Substitutions in a nanobody against a PEGA domain-containing protein

The target is a PEGA domain-containing protein from unclassified Caudoviricetes, possibly just one domain of it: MLLQILPNPGGDPETFDLTFNVTDADGAVEGASVTVDNKTCTTGSAGCCTIKGVAKGEQTVVVSKTGYNDYSSSITVSANDTVSVVLTKG

The starting nanobody, numbered sequentially rather than by an antibody scheme, is the first baseline: EVQLVESGGGLVQAGGSLRLSCAASGSISNIPFMGWYRQAPGKQRVVVASIDTNGGAFYSNSVKGRFTISRDNAKNTVYLQMNSLKPEDTAVYYCWLFDIDNNEYWGQGTQVTVSS

The two are predicted to dock like this:
């Protein structure tokens, strides 16, 4: 008998890379902290940063910076993708 | 190494149009974001527009409705169509890109001068 136990039926560790672009009404927001899947990146001068290895499935994206209202949103992670975030000053 | 080459700048009268192009070459794997920044004399470099791989675009408030960003993913090229130009748009325009590995790349800049 040939046993085919290849897939991870309940625990596929598939992960994807997400690149964030964070802006406000005036342009790119440098120094914003982006958190998803307990991983964090900080936006650079163009307002971008990449988090690698985000678990497939429903994830919460949190973006914060001093002087701005916190951002929180749910996303479904199923491929490498881009996420655009608009912050508002507090 | 990645190199960015801007073209299409120049001198134009107010109300006129210009189209900027920027082609990326070299060892390029994945470019989630491309875009345009500008720097006017005596001012900081600021974003004009950016665009993701799916065509989702951001525009600064000063250019909304007048400028259109687009990209050709097969050619790793980003474009900026600039209509209804104003003297306040006078600046050096820089193309930039951000790759999946957190690297930023910047062009050398192209001068845009809008005369009144």
């Amino acid at each position: 008998m040939l046993l085919q136990i290849l897939p991870n039926p309940g625990g596929d560790p598939e992960t994807f890379d997400l690149t964030f672009n964070v802006t406000d009404a005036d342009g790119a927001v440098e120094g914003a902290s982006v958190t998803v899947d307990n991983k964090t990146c900080t936006t650079g001068s163009a307002g971008c940063c990449t988090i690698k290895g985000v678990a497939k499935g429903e994830q919460t994206v949190v973006v914060s910076k001093t002087g701005y209202n916190d951002y929180s949103s749910s996303i479904t992670v199923s491929a490498n993708d881009t996420v655009s975030v608009v912050l508002t000053k507090g | 190494e990645v190199q960015l080459v801007e073209s299409g700048g120049g001198l134009v009268q107010a109300g006129g149009s210009l189209r900027l192009s920027c082609a990326a070459s070299g060892s390029i794997s994945n470019i989630p974001f491309m875009g345009w920044y500008r720097q006017a004399p005596g001012k900081q470099r600021v974003v004009v527009a950016s665009i993701d791989t799916n065509g989702g675009a951001f525009y600064s408030n000063s250019v909304k409705g007048r400028f259109t960003i687009s990209r050709d993913n097969a050619k790793n090229t980003v474009y900026l169509q600039m209509n209804s130009l104003k003297p306040e748009d006078t600046a050096v325009y820089y193309c930039w890109l951000f790759d999946i590995d957190n690297n930023e790349y910047w062009g050398q800049g192209t001068q845009v001068t809008v005369s009144s």

Every structure and every change in binding here comes from computation, not measurement.

Is F33G+F98L predicted to out-bind the baseline? No, it falls far short. In the baseline, F33 in the binder's CDR1 loop lies against target T19, N21, C48 and T82, while F98 in CDR3 covers target T19, C48 and C49. The candidate has no reliable pose, plausibly because it strips both rings from the target's strands. It is dropped, like every candidate that fails to improve.

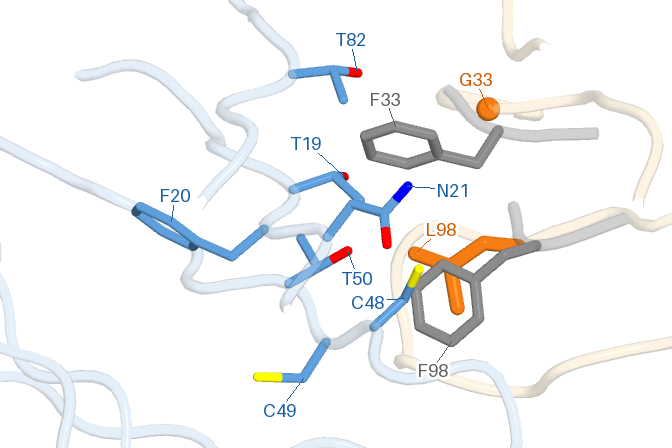
F33G+F98L near target T19, N21, C48 and C49, with old side chains gray, new ones orange and target residues blue. Here and below, any dashes link polar atoms that lie close in one sampled model; the text counts only contacts that most of the models share.

What is the predicted binding consequence of D99E+D101L? Decline. Both substitutions lie in CDR3, where position 99 only grazes target T50 with either acid. Binder D101 forms a salt bridge with target K52, which uncharged leucine merely brushes, and binder E104 also loses its hydrogen bond to the target's A46 backbone. The missing charge pair is the likeliest cause.

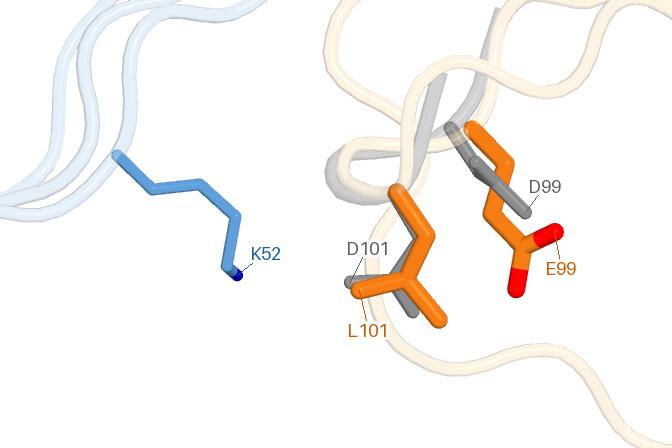
D99E+D101L beside target K52.

What is the expected binding outcome of F98L+I100V? Probably much weaker binding. Binder I100 in CDR3 rests against target D17 and hydrogen-bonds through its backbone to target T50. Both replacements are hydrophobic but smaller, and no dependable pose emerges. Hydrophobicity alone may not replace the fit of F98 over the target's cysteines, although valine could contribute to the loss.

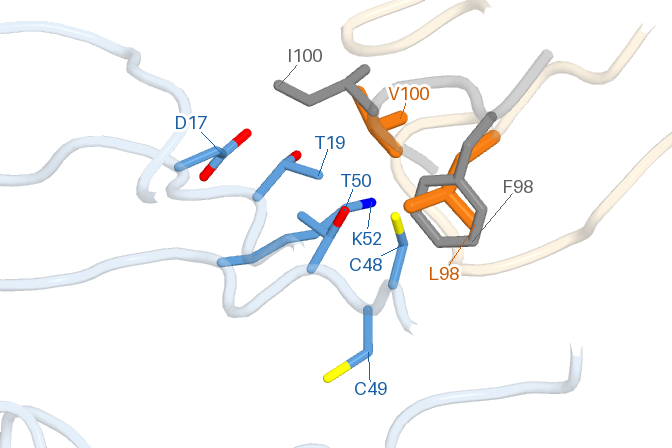
F98L+I100V near target D17, T19, C48, C49 and T50.

What is the likely effect of D101W+N102S? Likely a large loss in binding. Tryptophan removes the binder's charge opposite target K52, and serine shortens CDR3 residue N102, which touches target T50 and hydrogen-bonds to its backbone. The candidate cannot be placed with confidence, so either change could be responsible.

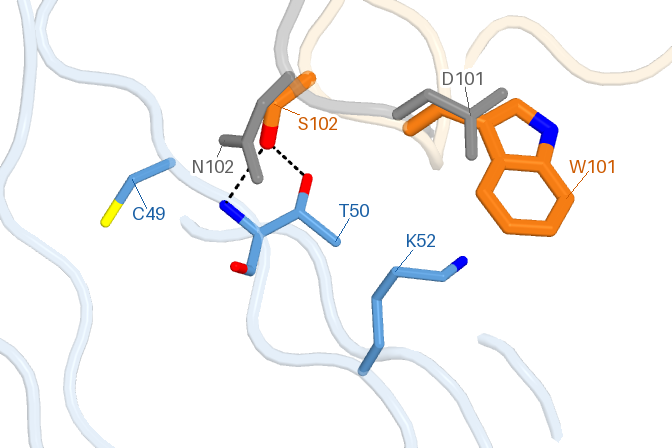
D101W+N102S near target C49, T50 and K52.

Is F33Y+N54K predicted to out-bind the baseline? Yes, it plainly is. Binder Y33 keeps the ring's contacts with target T19, N21, C48 and T82, and its hydroxyl adds a hydrogen bond to target S84. In CDR2, N54 only skims target D81 and T82, whereas the longer, positive K54 forms a salt bridge with D81. Either new interaction could explain the gain, and both substitutions enter the baseline.

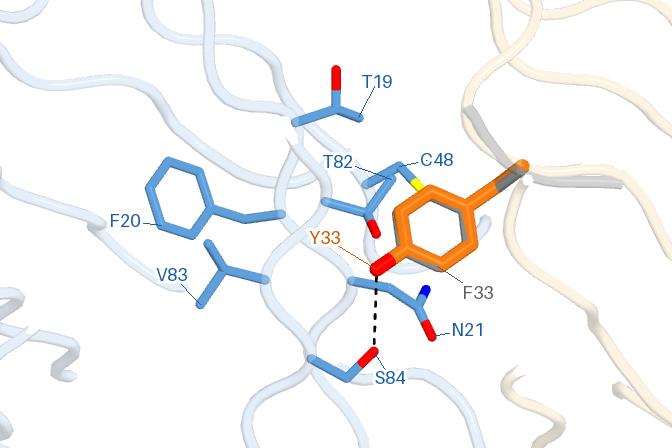
F33Y among target T19, N21, C48, T82 and S84.

Which verdict describes the predicted binding consequence of K54H+F98S? Decline, and a steep one. Histidine is shorter than lysine and mostly neutral, making it a poorer partner for target D81. Serine has little surface to offer target T19, C48 and C49 in place of the binder's ring. No credible pose remains to show which matters more.

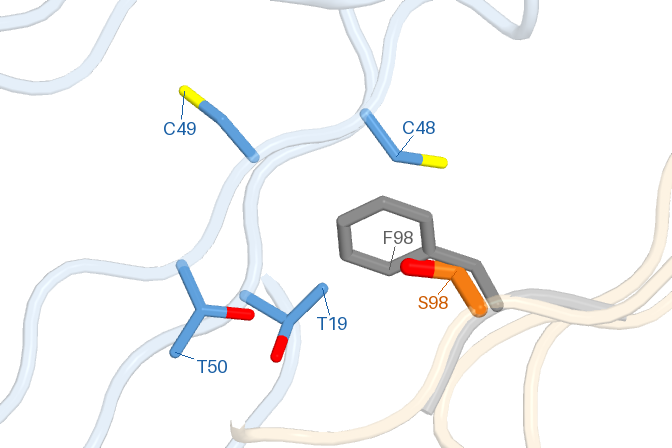
F98S near target T19, C48, C49 and T50.

What binding outcome is expected from D52N+E104N? Probably greatly diminished binding. In CDR2, binder N52 touches and hydrogen-bonds to target T82 just as D52 does. In CDR3, E104 bonds to target S45 and the A46 backbone, but the shorter N104 hardly reaches A46. The contacts point to position 104, though removing negative charge from both sites may also matter.

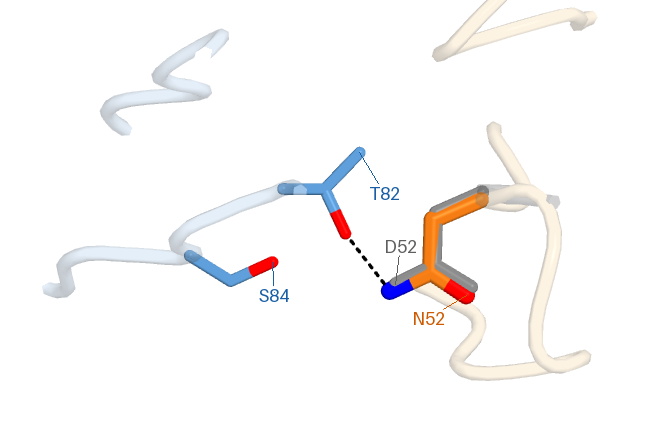
D52N beside target T82 and S84.

What effect is K54R+I100N likely to have? Likely a large loss in binding. Binder R54 preserves the salt bridge to target D81. Binder N100 gains a hydrogen bond to target D17, but gives up isoleucine's contact with target T50, and its backbone bonds to target K52 instead of T50. This may mean that CDR3 sits less well, but the contacts do not readily explain so large a drop.

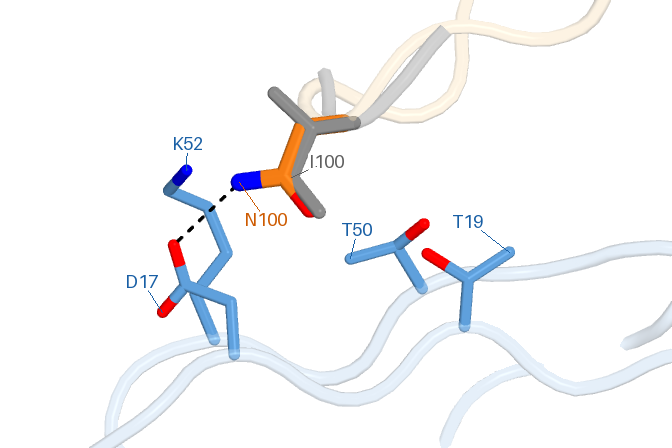
I100N near target D17, T19, T50 and K52.

Is Y33Q+N102W predicted to out-bind the baseline? No, it falls far short. Glutamine can form hydrogen bonds but lacks the broad face that binder Y33 presents to target T19, N21, C48 and T82. Tryptophan puts a bulky ring where binder N102 meets the target's T50 backbone. Lost packing and crowding are both possible, but the pose is too uncertain to tell.

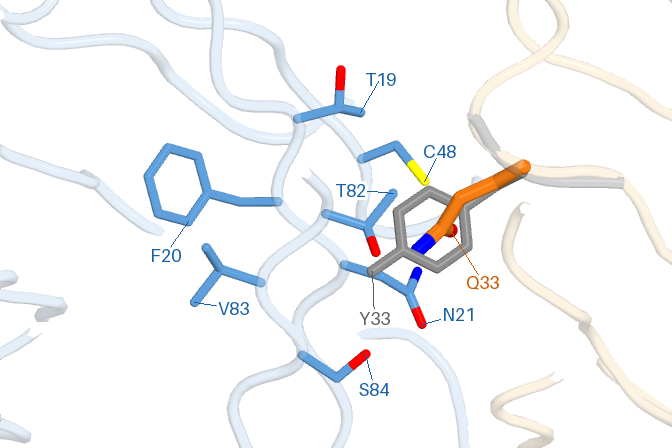
Y33Q, with the candidate laid onto the baseline's pose, near target T19, N21, C48, T82 and S84.

What verdict sums up the predicted binding consequence of D52L+F98D? Decline, by a wide margin. Leucine cannot make the side-chain hydrogen bond that binder D52 offers target T82, while aspartate brings a charge to the uncharged patch under binder F98. Each seems a chemical mismatch, and the candidate finds no convincing pose.

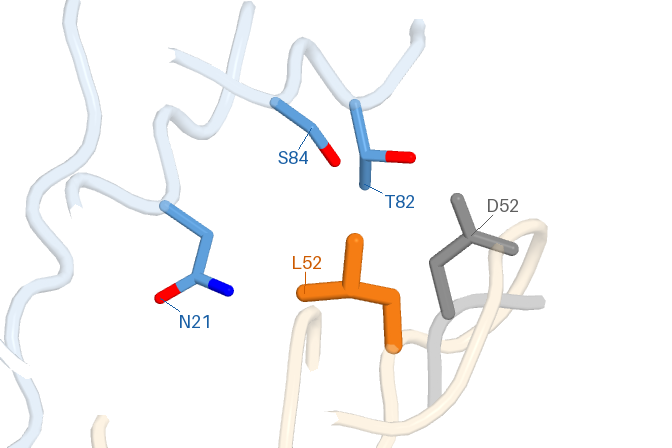
D52L near target N21, T82 and S84.

What is the expected binding outcome of Y33L+D101N? Probably much weaker binding. Binder L33 still touches target T19, N21 and C48 but loses T82 and the bond to S84. Binder N101 reduces the salt bridge with target K52 to a hydrogen bond. The bonds from binder D52 to target T82 and from binder I100 to target T50 also vanish, suggesting a wider loosening.

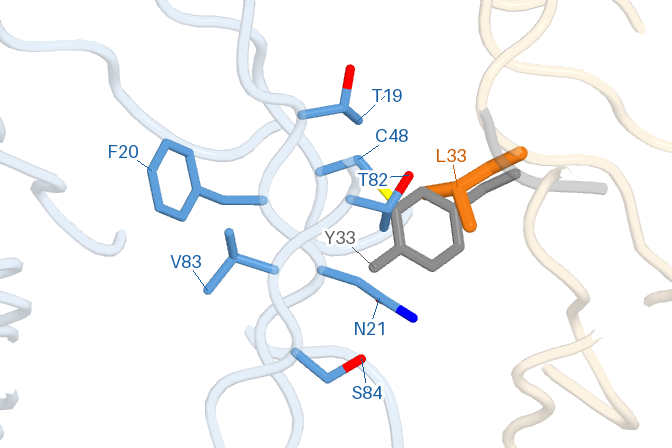
Y33L among target T19, N21, C48, T82 and S84.

What is the likely effect of Y33M+F98T? Likely a large loss in binding. Binder M33 lets go of target T19 and S84, and binder T98 retains only target C48. Binder Y37, I100 and E104 pick up contacts with target A28, K52 and G44, respectively, but the D52 and I100 hydrogen bonds disappear, as does binder F58's contact with target G27. Without its rings, the binder seems to settle differently.

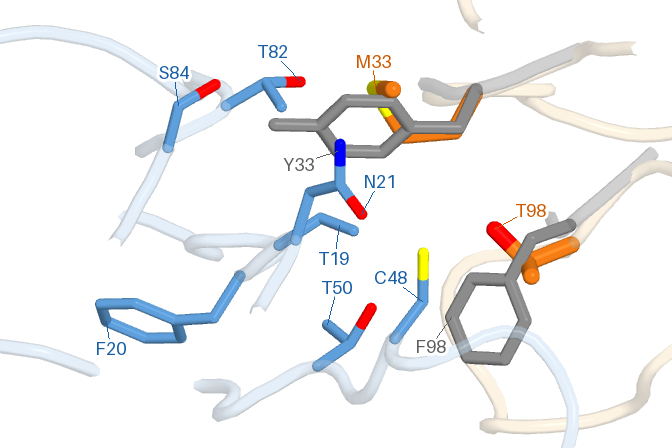
Y33M+F98T near target T19, N21, C48, T82 and S84.

Is Y33K+F98L predicted to out-bind the baseline? No, it falls well short, by a large margin. Lysine sets a flexible, charged chain against the neutral target surface around T19, N21 and C48, and leucine shrinks the binder's neighboring cover over C48 and C49. No trustworthy pose results, consistent with this patch favoring flat aromatic side chains.

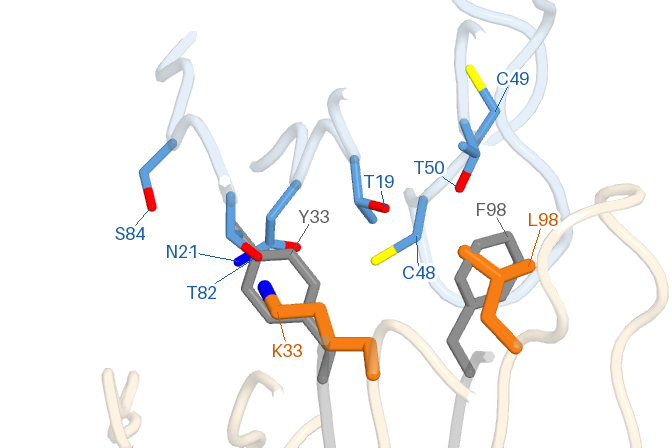
Y33K+F98L near target T19, N21, C48, C49 and S84.

What is the predicted binding consequence of Y33F+T53N? Decline. Binder F33 keeps the ring contacts and even adds target F20, but has no hydroxyl for target S84. Position 53 in CDR2 makes only glancing contact with target T82 before and after. This suggests that the hydroxyl is useful, although an indirect effect of T53N cannot be excluded.

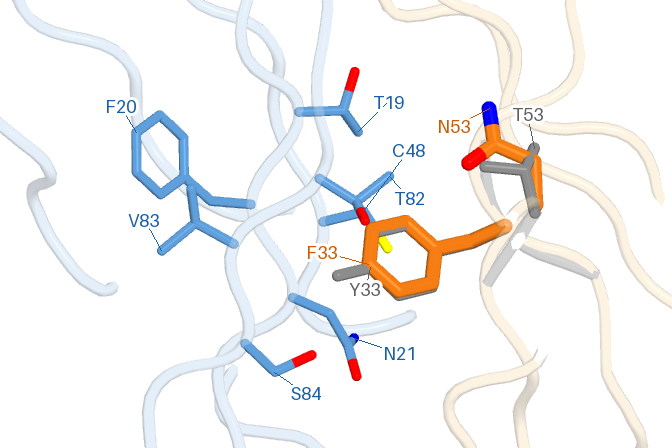
Y33F among target T19, F20, N21, C48, T82 and S84.

What binding outcome is expected from W96Q+F98W? Probably greatly diminished binding. Binder W96 in CDR3 lies over target A46 and C48, whereas glutamine scarcely meets A46. The larger W98 keeps target C48 and C49 but trades T19 for G44, and binder Y33 loses its bond to target S84. Enlarging one ring apparently cannot offset removing its neighbor, and may itself disturb the fit.

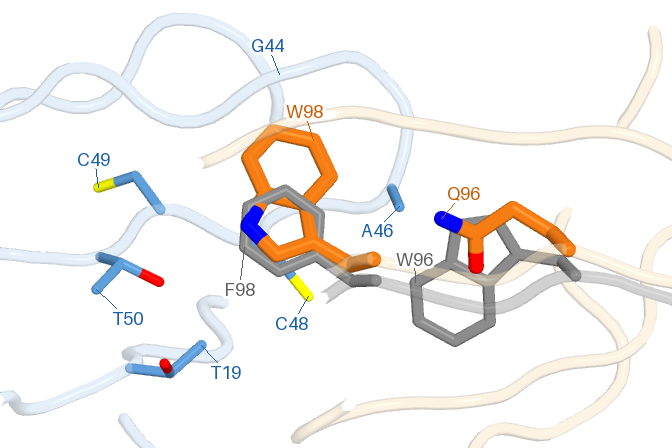
W96Q+F98W near target T19, G44, A46, C48 and C49.

What effect is Y33L+T53V likely to have? Likely a large loss in binding. This time binder L33 holds target T19, C48 and T82 but misses N21 and S84, while V53 makes no lasting target contact. The binder's D52 and I100 hydrogen bonds go again, along with F58's contact with target G27. Those bonds fail in both L33 candidates, suggesting that the ring helps seat the surrounding loops.

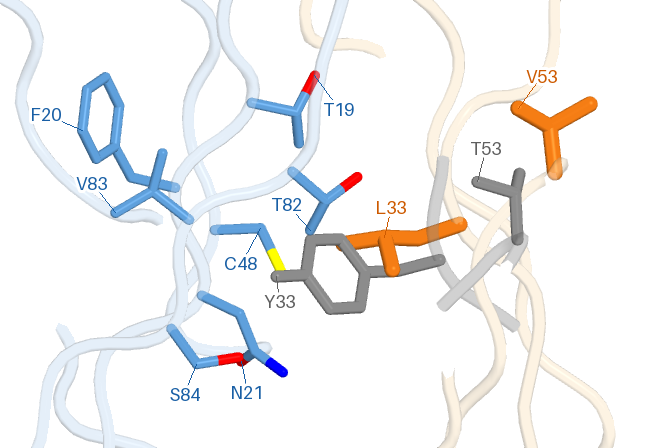
Y33L+T53V near target T19, N21, C48, T82 and S84.

Is S50N+N102D predicted to out-bind the baseline? Yes, it plainly is. In CDR2, binder S50 hardly reaches target N21, but the longer asparagine hydrogen-bonds to it. Binder D102 keeps the bond to the target's T50 backbone, adds one to that threonine's side chain and touches target C49. Binder Y33 also gains a bond to the target's V83 backbone, while binder Y37 loses packing against target A46 and E104 its bond to target S45. The added polar contacts seem to outweigh those losses, and both substitutions join the baseline.

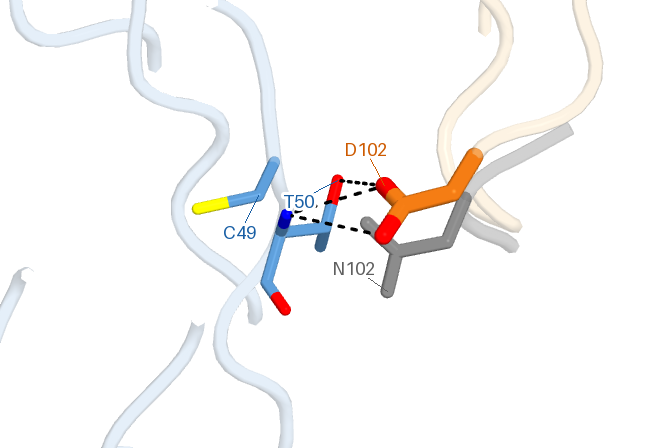
N102D beside target C49 and T50.

Which verdict describes the predicted binding consequence of F98H+D102N? Decline. Binder H98 keeps a ring against target C48 and C49 and hydrogen-bonds to target T50, but leaves T19. Binder N102 retains the backbone bond to T50 and loses the side-chain one. Elsewhere, binder Y33 releases target V83, although Y37 engages target S45 and A46 and E104 regains S45. Reduced ring coverage, the loss of aspartate or both could account for the result.

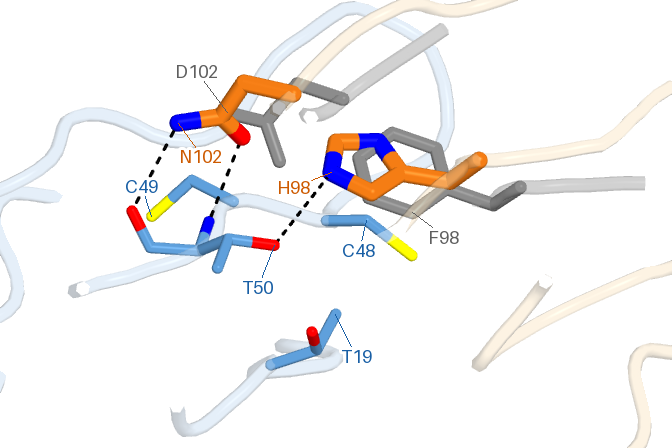
F98H+D102N near target T19, C48, C49 and T50.

The best design overall carries F33Y+S50N+N54K+N102D, has a confidently modelled interface and is predicted to bind far better than the start: EVQLVESGGGLVQAGGSLRLSCAASGSISNIPYMGWYRQAPGKQRVVVANIDTKGGAFYSNSVKGRFTISRDNAKNTVYLQMNSLKPEDTAVYYCWLFDIDDNEYWGQGTQVTVSS

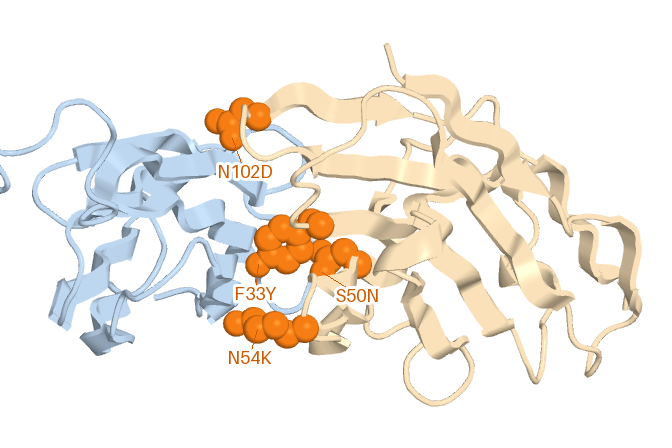
The whole final complex, with the target pale blue, the binder pale orange and side chains that differ from the start as orange spheres.

The predictions favor an aromatic core over the target's strands, with binder Y33, W96 and F98 together covering target T19, N21, A46, C48, C49 and T82. Tyrosine appears best suited to position 33 because it also bonds to target S84 and the V83 backbone. Every candidate that replaces F98 fares worse, though each carries a second substitution.

Around that core, the predictions favor complementary charges, with binder K54 facing target D81 and binder D101 facing target K52. They also favor compact polar side chains, with binder N50 meeting target N21, binder D52 meeting target T82, and binder D102 meeting target T50, alongside the hydrophobic binder I100. Binder P32, V47, F58 and N61 add contacts with target T19, T23, A25 and G27, but are untested.

The changes to avoid, on these predictions, are replacing the core rings with small, aliphatic or charged residues, neutralizing binder D101, and trading established packing for a new hydrogen bond. Because substitutions come in pairs, these preferences remain inferences about each position. Both predicted gains keep the aromatic core and add polar contacts around it.